# Shaping a nanobody against an Lrp/AsnC family regulator

The target is an Lrp/AsnC family transcriptional regulator from Mycolicibacterium.

Target sequence: MADTPDPLTIRDVAAKDLTALPLDDTDLAILRELVDDARVSQRALAAKLGISAPTVGERMTRLERNGVITRYTVEIDMAAIGYPQTVHLALESVEREKVPVIMQRLAEIDEIESVSLITGQWDLIVKLRTRDYTHFRSVLMDKVWAIPGMTSMTTMMSIAETPPKNFAQGILAALAEQRNPGDEATG

Starting nanobody: QVQLQESGGGLVQAGGSLRLSCAASGSSIEYNDVGWYRQAPGKEREFVATIYSDDDTNYADSVKGRFTISRDNAKNTVYLQMNSLKPEDTAVYYCAVFKRSEDNPNTPHPYWGQGTQVTVSS

Residues are numbered sequentially along each chain, without an antibody numbering scheme. The site comprises the target's helical residues R105, R137, S138, M141 and D142, a loop including W145, A146 and P148, and a strand from T151 to T155. The nanobody's CDR2 faces R137 and D142, its CDR3 runs along the strand, and its framework meets the helices and loop.

All structures and binding outcomes here are computational predictions, with no experimental measurement behind them. Each candidate is compared with the reference, the best design up to that point, which is initially the starting nanobody.

## D56->N

The binder's D56, in CDR2, forms a salt bridge with the target's R137. With asparagine there, predicted binding is far weaker, and the reference stands. The candidate has no reliable modelled pose. Asparagine keeps the shape of aspartate but not its charge, so weakened attraction to the arginine is a plausible cause.

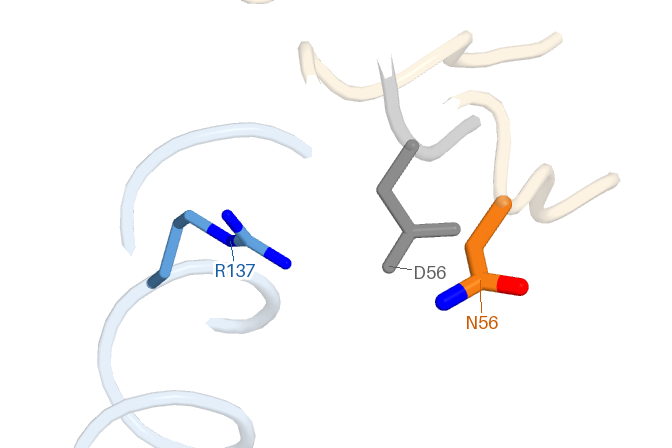
D56->N beside the target's R137, with the old side chain gray, the new one orange and target residues blue. Dashes in these pictures mark polar contacts in a single prediction; the description keeps to bonds found in a majority of the models.

## T50->V

T50, in the binder's CDR2, only grazes the target's M141. The valine candidate is predicted to bind more tightly and becomes the reference. V50 rests against M141, while the binder's Y37 gains contact with the target's W145, and its N106 and T107 gain hydrogen bonds to the strand. Exchanging a hydroxyl for a methyl probably gives the nonpolar methionine a better partner without adding bulk.

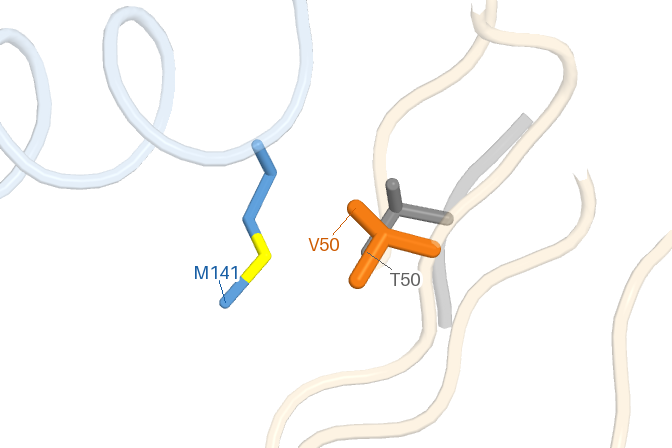
T50->V beside the target's M141.

## F98->Y

In CDR3, the binder's F98 lies against the target's M141 and W145. Tyrosine comes out far behind in the prediction and is discarded. No dependable pose emerges, but the added hydroxyl may lack room or a hydrogen-bonding partner between these nonpolar side chains.

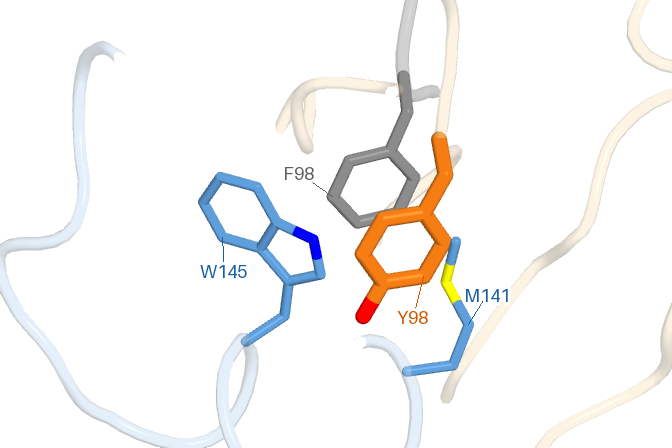
F98->Y with the target's M141 and W145.

## S53->W

The binder's S53 sits in CDR2 without a lasting target contact. Predicted binding is much weaker with tryptophan, so serine stays. W53 finds no stable partner either, and the binder's framework residue R45 loses contact with the target's P148. The contacts do not explain so large a loss, though the bulky ring might distort CDR2.

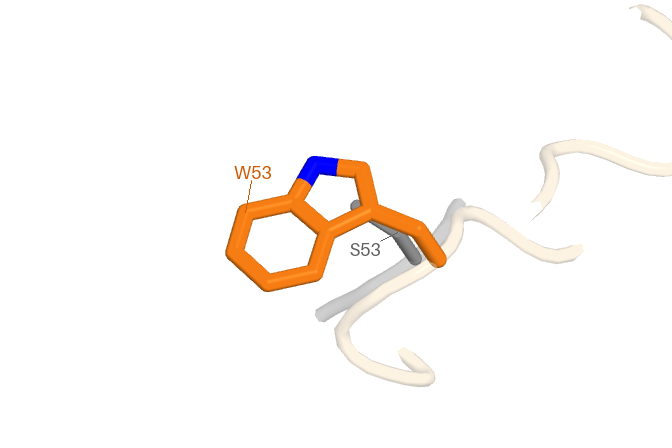
S53->W, with no target residue near enough to draw.

## D33->N + V50->T

The binder's D33, in CDR1, and V50 both touch the target's M141. This candidate is predicted to bind more weakly and is set aside. N33 still touches M141, while T50 hydrogen-bonds to the target's D142. Other hydrogen bonds appear, but the binder's Y37 loses W145 and its F47 loses M141. Undoing the earlier valine gain could account for the result, leaving the effect of N33 unresolved.

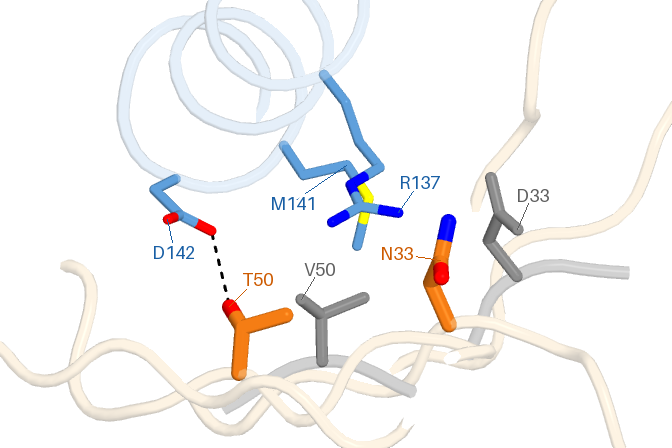
D33->N + V50->T with the target's R137, M141 and D142.

## F98->L

Leucine replaces the binder ring that contacts the target's M141 and W145. Predicted binding is far weaker, with no trustworthy pose, and F98 is kept. Leucine is nonpolar but smaller and branched. Taken with the tyrosine result, this suggests a space that suits a flat, nonpolar ring of one particular size.

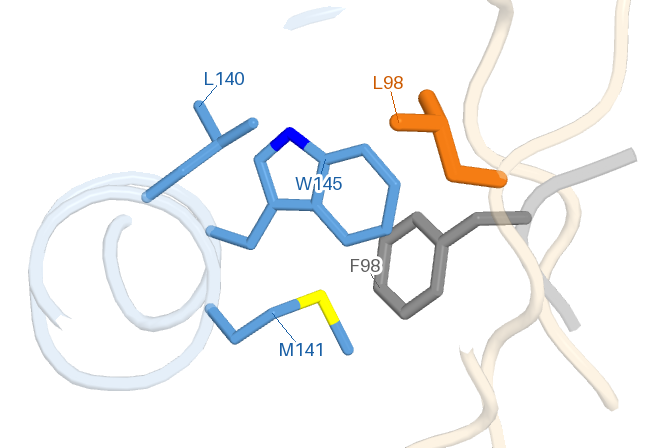
F98->L with the target's L140, M141 and W145.

## N58->Y

N58, in the binder's CDR2, hydrogen-bonds to the target's D142. The tyrosine candidate falls far behind in the prediction, leaving the reference unchanged. Its placement is too uncertain to read contacts from. The larger side chain may fit poorly among its present neighbours, but the cause is unclear.

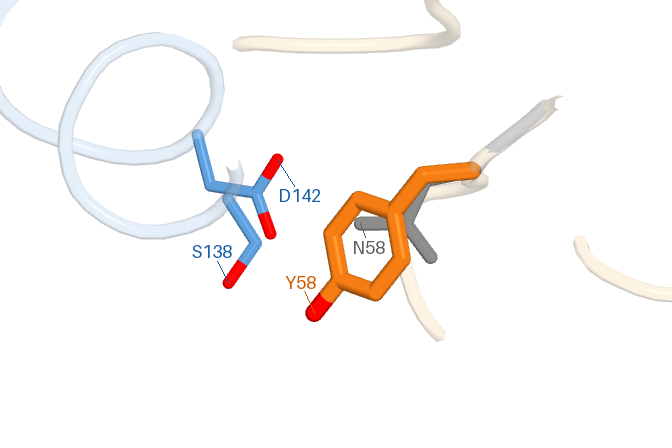
N58->Y, laid onto the earlier design's pose, with the target's S138 and D142.

## Y52->S + F98->H

The binder's Y52, in CDR2, leans on the target's R137 and M141, and its F98 on M141 and W145. The double mutant is predicted to bind much more weakly and is dropped. It yields no convincing pose. Serine removes one ring and histidine makes the other smaller and more polar, so either or both could leave M141 poorly covered.

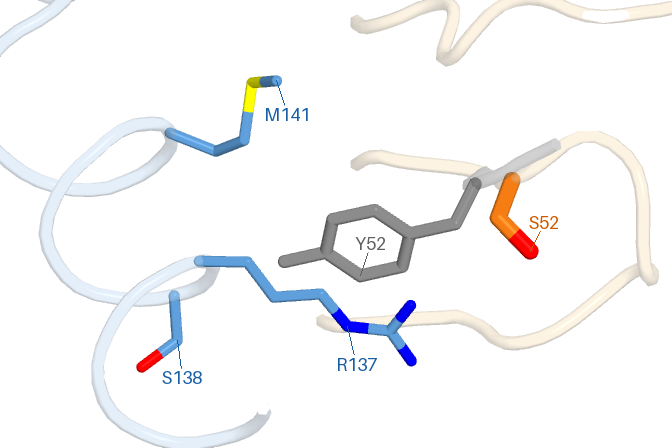
Y52->S, laid onto the earlier design's pose, with the target's R137, S138 and M141.

## P110->M

P110, in the binder's CDR3, rests on the target's W145. With methionine, predicted binding is much weaker, so proline remains. M110 still touches W145, and the contacts offer no explanation. A long, flexible side chain may be hard to accommodate here.

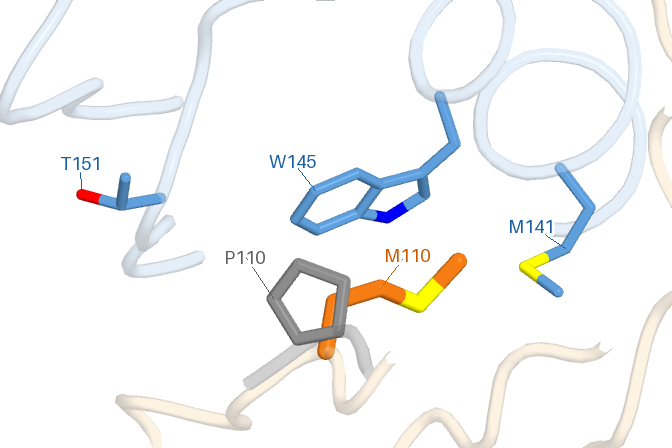
P110->M with the target's M141, W145 and T151.

## Y52->F + N58->R

The binder's Y52 contacts the target's R137 and M141, and its N58 hydrogen-bonds to D142. The pair comes out ahead in the prediction, and both mutations enter the reference.

F52 keeps the same partners, while R58 lies against the target's S138 and forms a salt bridge with D142. The binder's P108 gains contact with W145 and a backbone hydrogen bond to M153, although its R45 loses contacts with the target loop. The new charge pair is an appealing explanation, but neither mutation is tested alone.

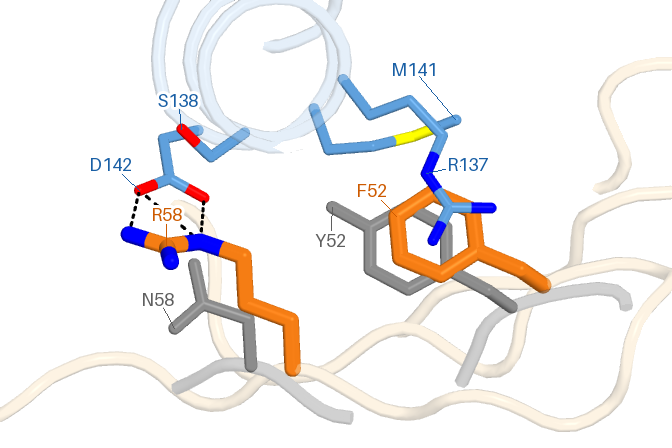
Y52->F + N58->R with the target's R137, S138, M141 and D142.

## P108->T

In CDR3, the binder's P108 touches the target's W145 and shares a backbone hydrogen bond with M153. Predicted binding is stronger with threonine, which is carried forward.

T108 retains both interactions. The binder's H109 trades a hydrogen bond to the target's S152 for one to the T151 backbone, its E44 and R45 settle against R105 and P148, and its T107 loses some packing. Proline restricts backbone angles and has no amide hydrogen, so removing it may let CDR3 lie more comfortably along the strand.

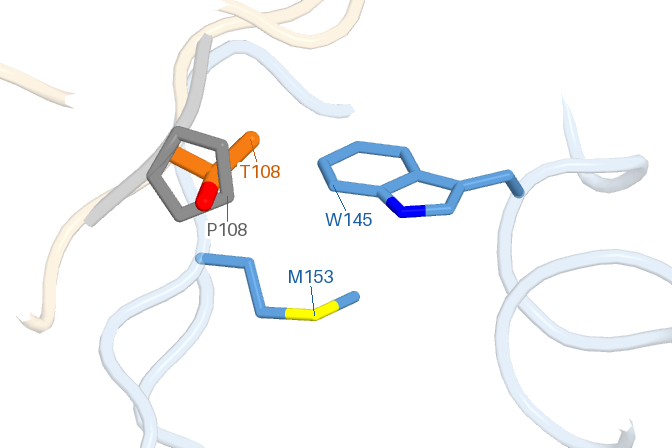
P108->T with the target's W145 and M153.

## F52->W + D54->G

The binder's F52 lies on the target's R137 and M141, and its CDR2 neighbour D54 forms a salt bridge with R137. Predicted binding is about the same, and the reference is retained. W52 keeps both partners, while G54 has no lasting contact. The bridge from position 54 may be dispensable while D56 remains, or the larger ring may offset its loss.

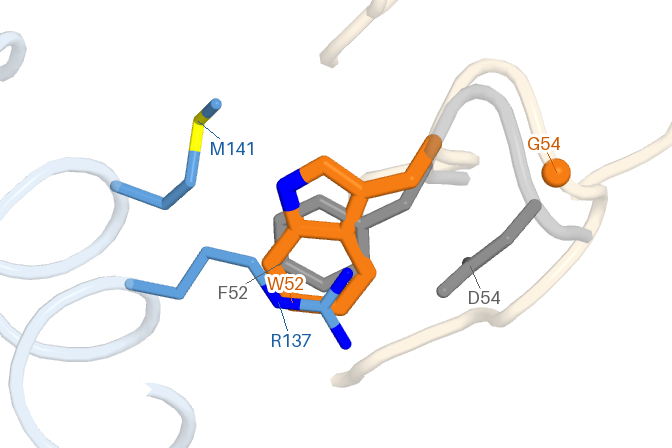
F52->W + D54->G with the target's R137 and M141.

## T108->D

The binder's T108 touches the target's W145 and bonds to the M153 backbone. Aspartate comes out level in the prediction and is not adopted. D108 loses the W145 contact but keeps the hydrogen bond, suggesting that the main chain matters more here than the side chain.

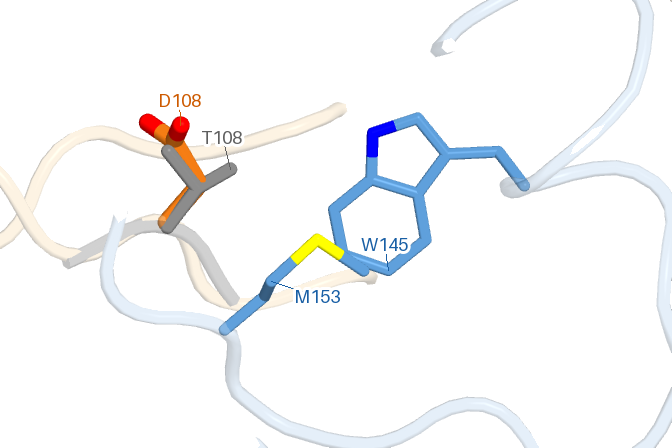
T108->D with the target's W145 and M153.

## T108->V

Valine removes the hydroxyl from the same binder residue, beside the target's W145 and M153. Predicted binding is essentially unchanged, so T108 stays. V108 preserves both interactions. With polar, charged and nonpolar residues faring alike, the earlier gain probably comes from removing proline.

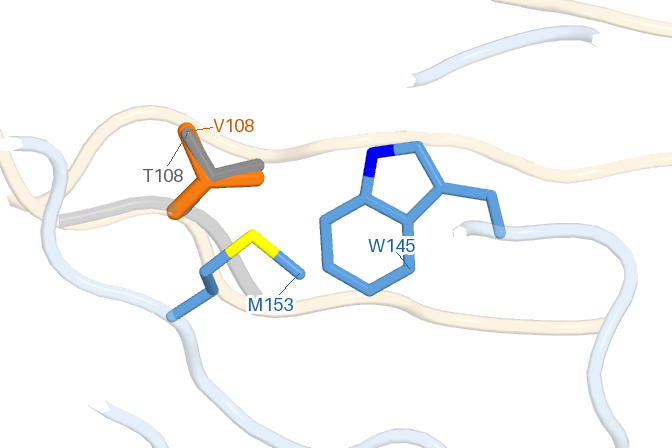
T108->V with the target's W145 and M153.

## D56->E

This mutation lengthens the binder's D56, a salt-bridge partner of the target's R137. The candidate is predicted to bind about as tightly as the reference, which stays in place. E56 only brushes R137. Negative charge nearby may matter more than an exact bridge, although asparagine was tested in an earlier background.

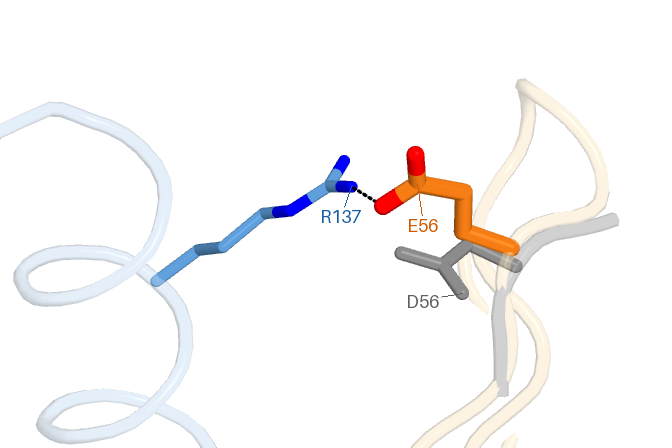
D56->E beside the target's R137.

## N106->D + T108->P

In CDR3, the binder's N106 and T108 make backbone hydrogen bonds to the target's T155 and M153 respectively, and T108 also touches W145. Predicted binding is weaker, and neither mutation is kept. D106 holds its bond, but P108 loses the one to M153 and makes only glancing contacts. The binder's H109 also releases the T151 backbone. Restoring proline could explain the loss, as its removal helped earlier, but a contribution from D106 cannot be excluded.

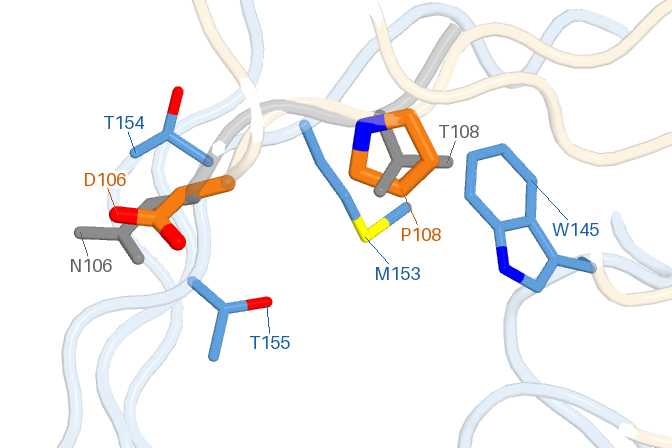
N106->D + T108->P with the target's W145, M153, T154 and T155.

## D54->T + R58->Y

The binder's D54 pairs with the target's R137, while its R58 contacts S138 and pairs with D142. The prediction shows little difference, so the reference holds. T54 scarcely reaches R137, and Y58 touches S138 and hydrogen-bonds to D142. Neither salt bridge appears essential in this setting. Tyrosine at 58 fared very poorly earlier, so its effect evidently depends on the rest of the binder.

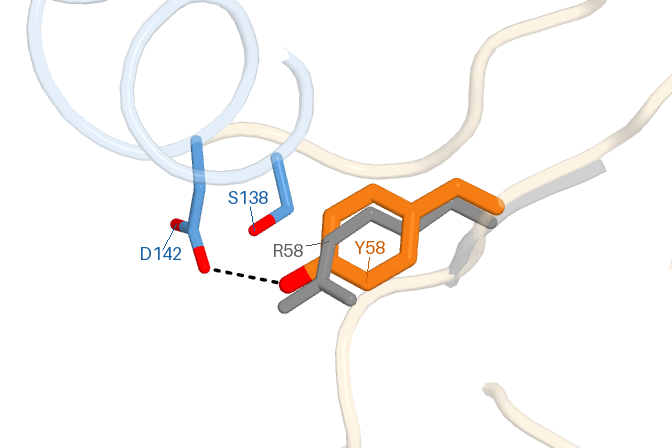
R58->Y with the target's S138 and D142.

## F52->Y + P110->A

The binder's F52 contacts the target's R137 and M141, and its P110 contacts W145 and T151. This pair draws level in the prediction and is not carried forward. Y52 keeps the same partners. A110 still touches W145 and forms a backbone hydrogen bond with T151, while the binder's H109 loses its own bond to that residue. Given the methionine result, compactness may matter more at 110 than the proline ring does.

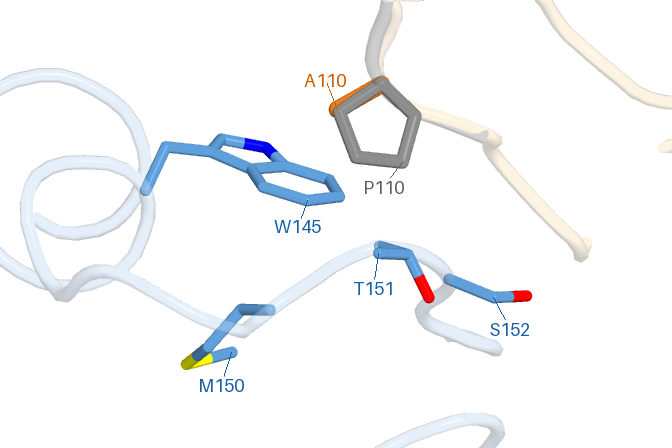
P110->A with the target's W145, M150, T151 and S152.

## The final design

The best design carries T50->V + Y52->F + N58->R + P108->T. It is predicted to bind far more tightly than the starting nanobody, and its interface is modelled with confidence.

Final sequence: QVQLQESGGGLVQAGGSLRLSCAASGSSIEYNDVGWYRQAPGKEREFVAVIFSDDDTRYADSVKGRFTISRDNAKNTVYLQMNSLKPEDTAVYYCAVFKRSEDNPNTTHPYWGQGTQVTVSS

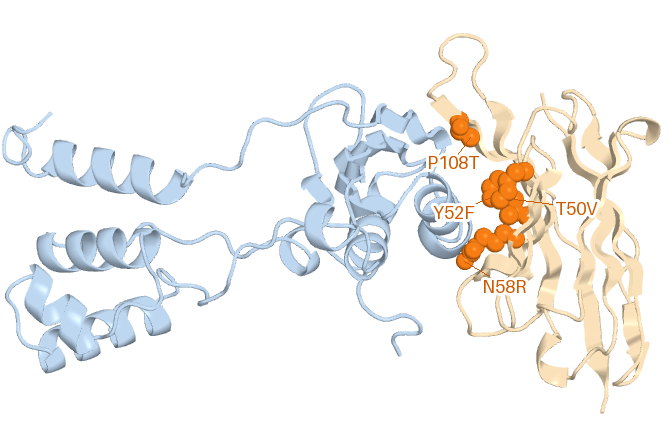
The final complex, with the target pale blue, the binder pale orange and the side chains that differ from the start as orange spheres.

## What the target wants

The predictions favor close nonpolar packing around the target's M141 and W145. On the binder, that means valine at 50, an aromatic ring at 52, phenylalanine at 98 and a compact residue at 110. The framework's Y37 and F47 add to this surface, and its E44 pairs with the target's R105, though these positions are untested.

At the polar edge, the predictions favor an acidic residue at binder position 56, near the target's R137, while 54 appears more permissive. Position 58 suits a side chain that can bond to D142, such as the arginine introduced with F52. Along the target strand, CDR3 residues 106 to 109 supply hydrogen bonds, largely involving backbone atoms, and threonine, valine and aspartate serve about equally at 108.

The changes to avoid, according to the predictions, are tyrosine or leucine at 98, asparagine at 56, threonine at 50, tryptophan at 53, methionine at 110 and proline at 108.